Q: The target is a bacterial CMP/dCMP-type deaminase domain-containing protein.

Target sequence: MKQDKNFIRDAIEMAKSSKLKGNLPYGCILVNKEGEVVLKGENTINTDHDMLAHAEINMLSEASKIFSHSDLSSFTIYTSDEPCPMCASAIYWTGVGKLVYGLSKPEYYNIVGKENPNWVFEISAREVLAKGRRNVEVVGPILEEEAAKLHVN

Starting minibinder: MLTLEEFAEERLRFVAFALGISPSALDLSDPELREGTRESGAEFYRKLGGDPEEAKRFFDRLFN

In silico complex, binder last:
């Protein structure tokens, strides 16, 4: 959808902001059922000295404190990159109803390779979310070429 | 209490780990990596109660 592309661009802008601050280039936003951006997230691994401080984790942790599980079921998370298995699990546990992502993991690995054992975790977000009893709608990749630019030297 | 030198050394190991490379493979001649390490390290030092400008000056000396 045209609106989905605009929200993915917003997530990509958060990834750019993260990179400029010396963190890894990952970003996300949370959109309510009215189409309003209610939260934004960026990677803070380096600035927080926290290997778990992924953009999705930072944002979803805050969201779970201020929105009910019921409200979150109508919300959509937009991510610059397909979530890793940790973040996909967090999407499930918070109750968020829909995931839209930019760059797929297969294309990410085509760009950066698989020589980095610390960041290669080959379970797709769809595989993780499919194991839950509650359905999470998944859309992606969207604007994959734009999302990929932050990972190209 | 970590000295500024110990802090900076730990920061470099952490950045290398986050990038998935050994610390000896960290290429500080890369200006983007150097600036990112400088900025994120200074911000974390500030969160620990340190002076971020002192950290930036230390990283500048370390990179040269």
């Amino acid at each position: 959808m045209k609106q989905d592309k605009n929200f993915i661009r917003d997530a990509i802008e958060m990834a750019k902001s993260s990179k400029l601050k010396g963190n890894l280039p990952y970003g996300c936003i949370l959109v309510n059922k009215e189409g309003e951006v209610v939260l934004k997230g960026e990677n803070t691994i380096n600035t927080d000295h926290d290997m778990l401080a992924h953009a999705e984790i930072n944002m979803l942790s805050e969201a779970s404190k201020i929105f009910s599980h019921s409200d979150l079921s109508s919300f959509t998370i937009y991510t610059s990159d397909e979530p890793c298995p940790m973040c996909a699990s967090a999407i499930y546990w918070t109750g968020v109803g829909k995931l839209v992502y930019g760059l797929s993991k297969p294309e990410y690995y085509n760009i950066v390779g698989k020589e980095n054992p610390n960041w290669v975790f080959e379970i797709s977000a769809r595989e993780v979310l499919a194991k839950g009893r509650r359905n999470v709608e998944v859309v992606g990749p969207i604007l994959e070429e734009e999302a990929a630019k932050l990972h190209v030297n | 209490m970590l000295t500024l030198e110990e802090f900076a050394e730990e920061r470099l190991r952490f950045v290398a780990f986050a990038l998935g490379i050994s610390p000896s493979a960290l290429d500080l001649s890369d200006p983007e990596l150097r600036e990112g390490t400088r900025e994120s390290g200074a911000e974390f030092y500030r969160k620990l109660g340190g002076d971020p400008e002192e950290a930036k000056r230390f990283f500048d000396r370390l990179f040269n």

All structures, and every verdict on binding, are computed rather than measured.

The first mutant carries the binder swaps L19F and F44Y. The starting design has no reliable placement on the target, so its contacts are unknown. Is this mutant a downgrade?

A: No, a predicted upgrade, and it becomes the reference, the design that further swaps build on. F19 in helix 1 rests on target L24, and Y44 in helix 2 on target D48 and H49. Either swap could be responsible.

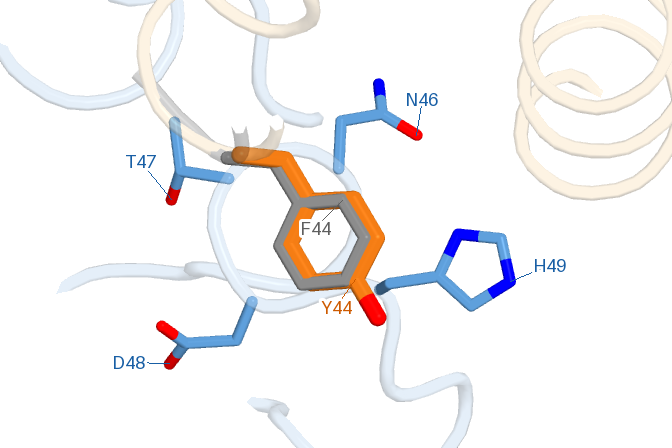
F44Y beside target N46, T47, D48 and H49, with the old side chain gray, the new one orange and target residues blue. Each close-up shows one of several predicted models, with close polar atoms joined by dashes; a bond that most other predictions lack is treated as absent in the text.

Q: Binder F14 in helix 1 lies against target I45, H49, D50 and M51. Could F14W give a tighter hold?

A: Yes, a tighter predicted hold, making this the reference. W14 keeps those contacts, adds packing against target N46, and hydrogen-bonds to N46 and the I45 backbone, though binder F17 leaves target N118. Tryptophan probably helps by combining a broad ring with a hydrogen-bond donor.

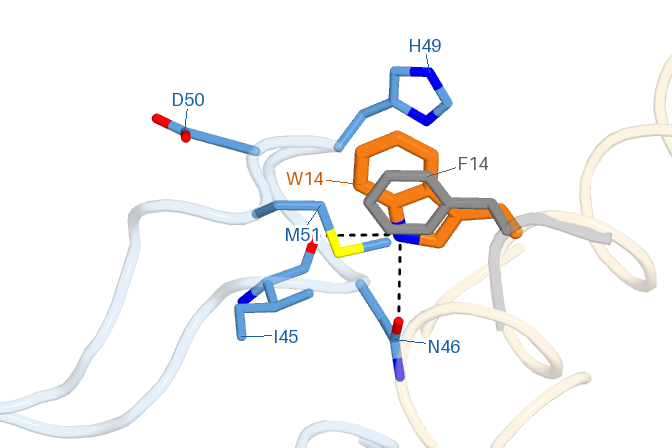
F14W among target I45, N46, H49, D50 and M51.

Q: True or false: W14Y, putting tyrosine into that same patch, would outperform the reference.

A: False, it is expected to underperform. Y14 hydrogen-bonds to the target backbone at I45 and D50, but loses the N46 bond and D50 packing. The smaller ring may fit the site less fully.

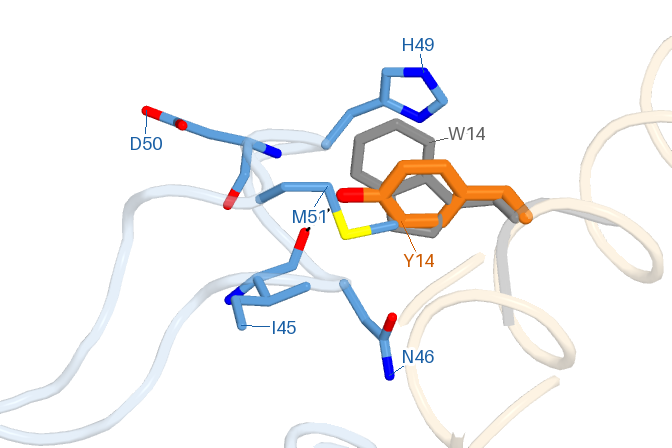
W14Y among target I45, N46, H49, D50 and M51.

Q: Binder R11 in helix 1 hydrogen-bonds to target H49 and the N46 backbone. Should R11H be considered a downgrade?

A: No, a computed upgrade, and the new reference. H11 gives up the backbone bond but both packs against and hydrogen-bonds to target H49. Binder V15 gains contact with target N46, while binder K47 loses its bond to the target T47 backbone. A compact polar ring seems to suit H49 better than a long, flexible chain.

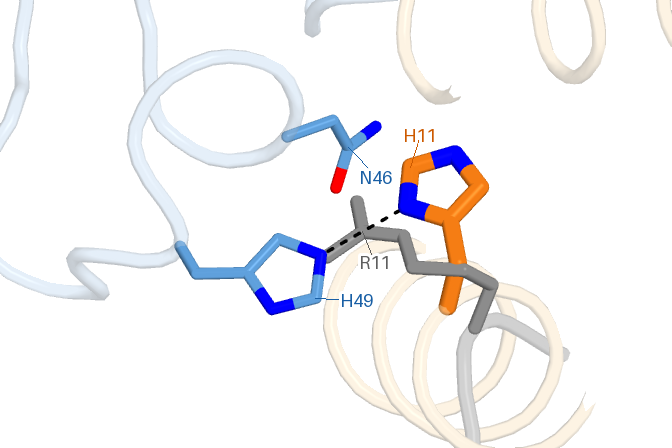
R11H near target N46 and H49.

Q: In helix 2, binder S40 touches target G22 and N46 and shares a backbone hydrogen bond with K21. Binder Y44 covers target T47, D48 and H49. Could S40Y with Y44T tighten the hold?

A: No, the modelled hold is far looser, and no dependable binding position emerges. Crowding at 40, loss of the ring at 44, or both could be the cause.

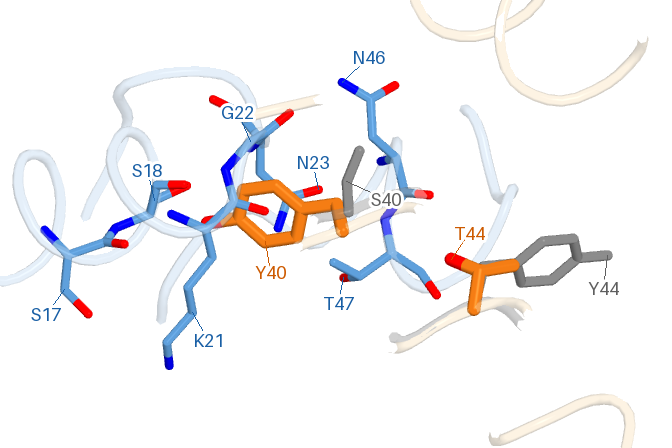
S40Y and Y44T laid onto the earlier design's pose, with target S17, S18, K21, G22, N23, N46 and T47.

Q: Binder A18 in helix 1 touches target M51. True or false: A18S would beat the reference.

A: False, the prediction is roughly a tie, so alanine stays. S18 still touches target M51 and adds a hydrogen bond to N46 and a backbone one to W119. These may only repay the cost of taking polar groups out of water.

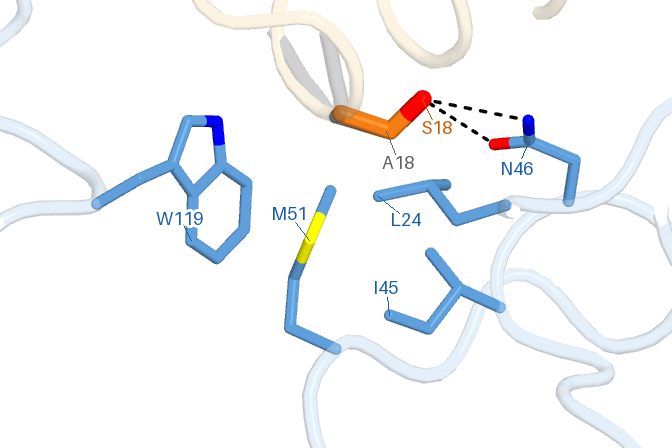
A18S with target L24, I45, N46, M51 and W119.

Q: Y44K replaces the binder ring lying across target T47, D48 and H49. Is that a downgrade?

A: Yes, a large predicted downgrade. K44 touches and hydrogen-bonds to target H49 alone. Binder H11 loses its contacts with that histidine, and binder V15 leaves target N46. The tyrosine probably provides a broad surface that also steadies neighboring contacts.

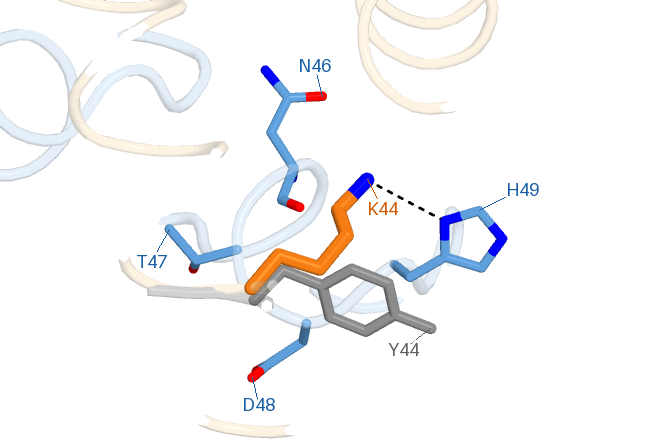
Y44K beside target N46, T47, D48 and H49.

Q: Binder F58 in helix 3 makes no lasting contact with the target. Could F58V strengthen the hold?

A: No, the computed hold stays similar, and the swap is dropped. V58 is also off the interface, which likely explains the tolerance, although binder H11 picks up contact with target N46.

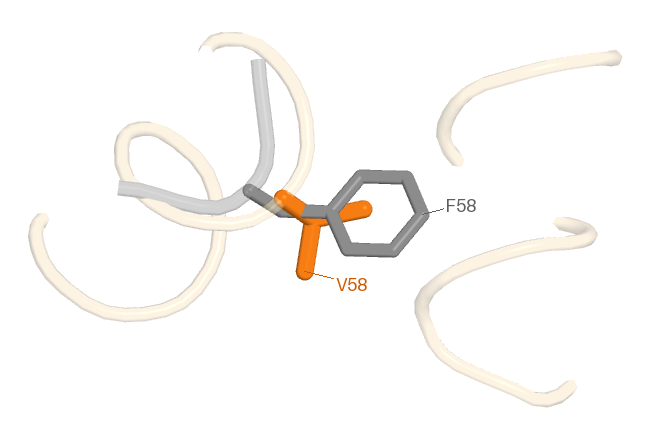
F58V, with no target residue close enough to draw.

Q: Binder E43 in helix 2 leans on target T47. True or false: E43N would outperform the reference.

A: False, it is predicted to bind less well. N43 still meets target T47, so the contacts do not explain the decline. Losing the negative charge might matter.

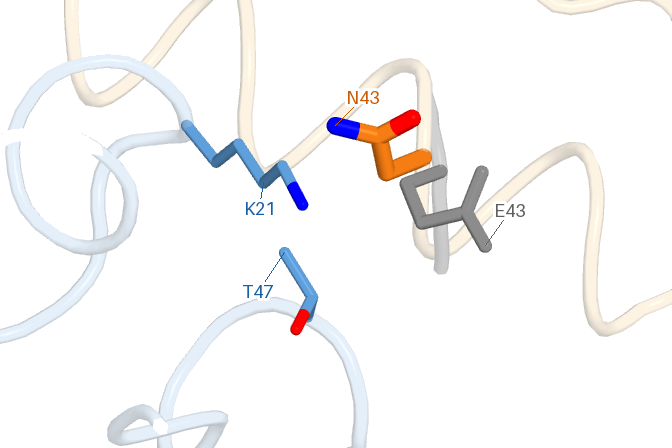
E43N near target K21 and T47.

Q: Binder H11 both touches and hydrogen-bonds to target H49. Does H11L count as a downgrade?

A: Yes, a steep one in the predictions. L11 only grazes target H49, and binder W14 loses its bonds to target I45 and N46, along with its N46 packing. Binder F19, E32 and S40 gain contacts with target N23, L20 and the N46 backbone, respectively. Leucine's side chain cannot hydrogen-bond, which may let the binder shift.

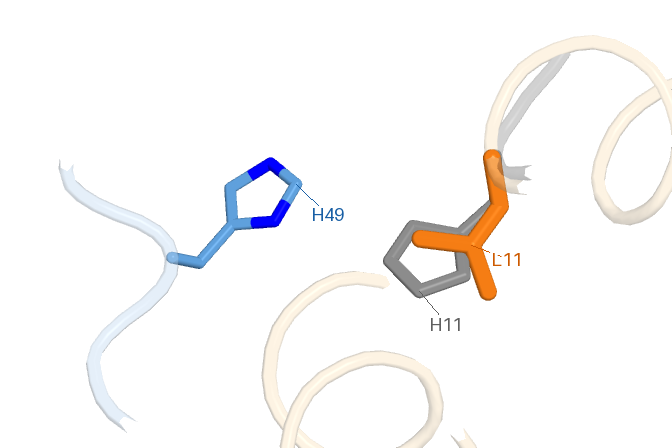
H11L beside target H49, with the old binder laid onto the new pose.

Q: Could H11W, offering target H49 a larger ring, give a tighter hold?

A: No, a much looser hold is expected, and the binder's placement becomes uncertain. Tryptophan may be too bulky for the space histidine occupies.

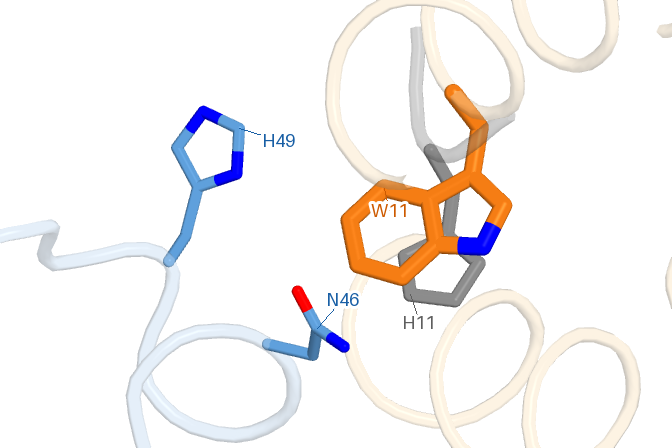
H11W near target N46 and H49.

Q: Binder W14 spans target I45, N46, H49, D50 and M51. True or false: W14N would do better than the reference.

A: False, its modelled binding is weaker. N14 hydrogen-bonds to target N46 but packs only against H49, while binder H11 gains contact with target N46. The N46 bond apparently cannot stand in for the ring's broad coverage.

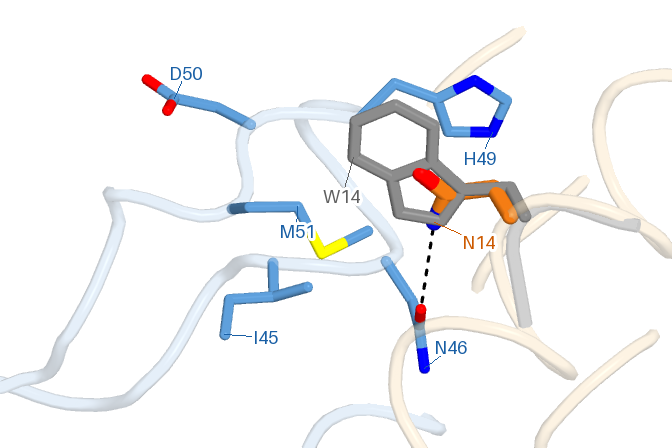
W14N among target I45, N46, H49, D50 and M51.

Q: In helix 2, binder E32 forms a salt bridge with target K19, and binder E39 rests on target K21. Is E32R with E39Y a downgrade?

A: No, it is predicted to be essentially a lateral move, and the reference stands. R32 loses the bridge and merely brushes target N153, while Y39 still meets target K21. Binder S40 trades its backbone bond with target K21 for contact with T47. The changes may be minor or may cancel out.

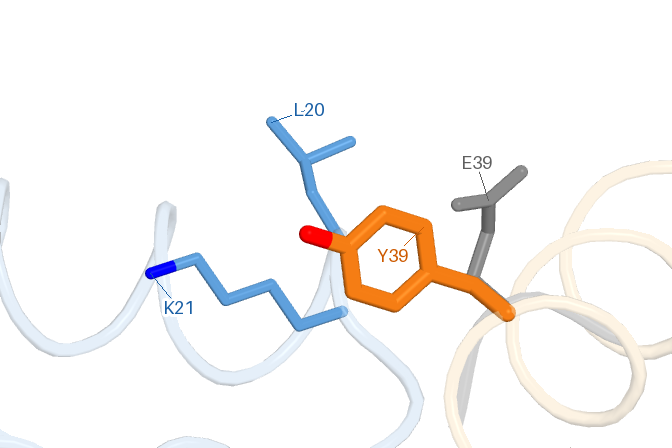
E39Y beside target L20 and K21.

Q: Could E32D, shortening the acid that pairs with target K19, tighten the hold?

A: No, the expected hold is about the same, so glutamate stays. D32 has no persistent target contact, suggesting the salt bridge contributes little.

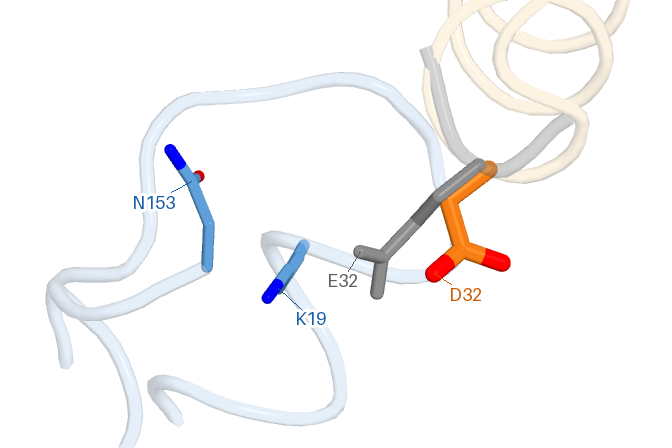
E32D with target K19 and N153.

Q: Binder G20, in a loop, skims target N116 and W119, while binder Y44 covers target T47, D48 and H49. True or false: G20T with Y44Q would outperform the reference.

A: False, it is computed to fall far short. T20 makes a backbone hydrogen bond with target N116 and touches W119, which binder F17 now engages too. Q44 keeps target T47 and H49 but loses D48. The missing ring is a plausible cause, given Y44K, but the two swaps are not separated.

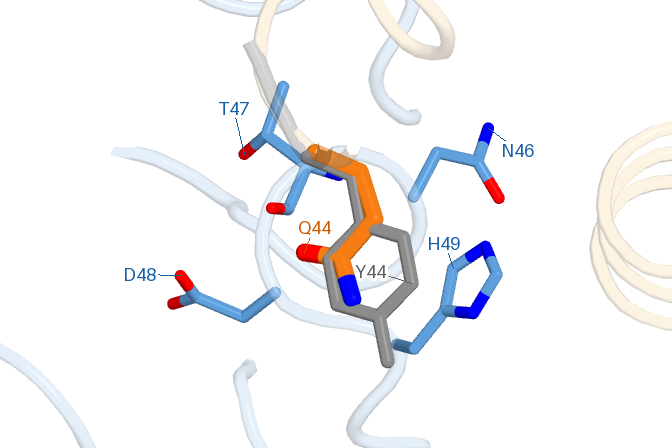
Y44Q beside target N46, T47, D48 and H49.

Q: V15A trims the helix 1 residue touching target N46, and Y44R replaces the ring over target T47, D48 and H49. Together, are they a downgrade?

A: Yes, a large predicted downgrade. A15 hardly reaches target N46. R44 touches and hydrogen-bonds to target H49, which binder H11 loses, while binder E10 and K47 gain bonds to target H49 and the T47 backbone, respectively. The resemblance to Y44K suggests a long cation disturbs this site, though V15A may contribute.

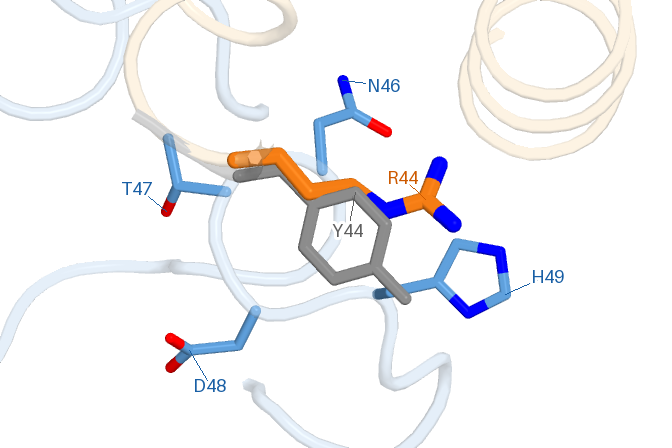
Y44R beside target N46, T47, D48 and H49.

Q: Which design comes out best overall?

A: The one carrying R11H, F14W, L19F and F44Y. It is predicted to bind far better than the start, with a confidently modelled interface.

Final sequence: MLTLEEFAEEHLRWVAFAFGISPSALDLSDPELREGTRESGAEYYRKLGGDPEEAKRFFDRLFN

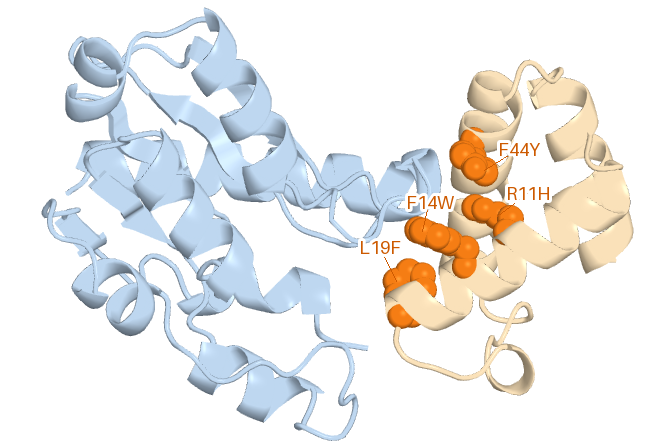
The whole final complex, with the target pale blue, the binder pale orange and side chains that differ from the start as orange spheres.

Q: What does this target want from a binder?

A: The predictions favor rings with polar groups, gathered around the target stretch from I45 to M51. On the binder, that means a compact histidine at 11 to engage target H49, tryptophan at 14 for broad packing plus hydrogen bonds, and tyrosine at 44 across target T47, D48 and H49. Binder F19 on target L24, binder V15 on target N46 and a small serine at 40 add to the interface, though their separate contributions are unresolved. Glutamate is preferred to asparagine at 43.

They disfavor leucine or tryptophan at binder position 11 and smaller side chains at 14, and every mutant that gives up Y44 fares far worse. Extra hydrogen bonds at 18 bring no clear predicted gain, while positions 32, 39 and 58 appear to tolerate the swaps tried.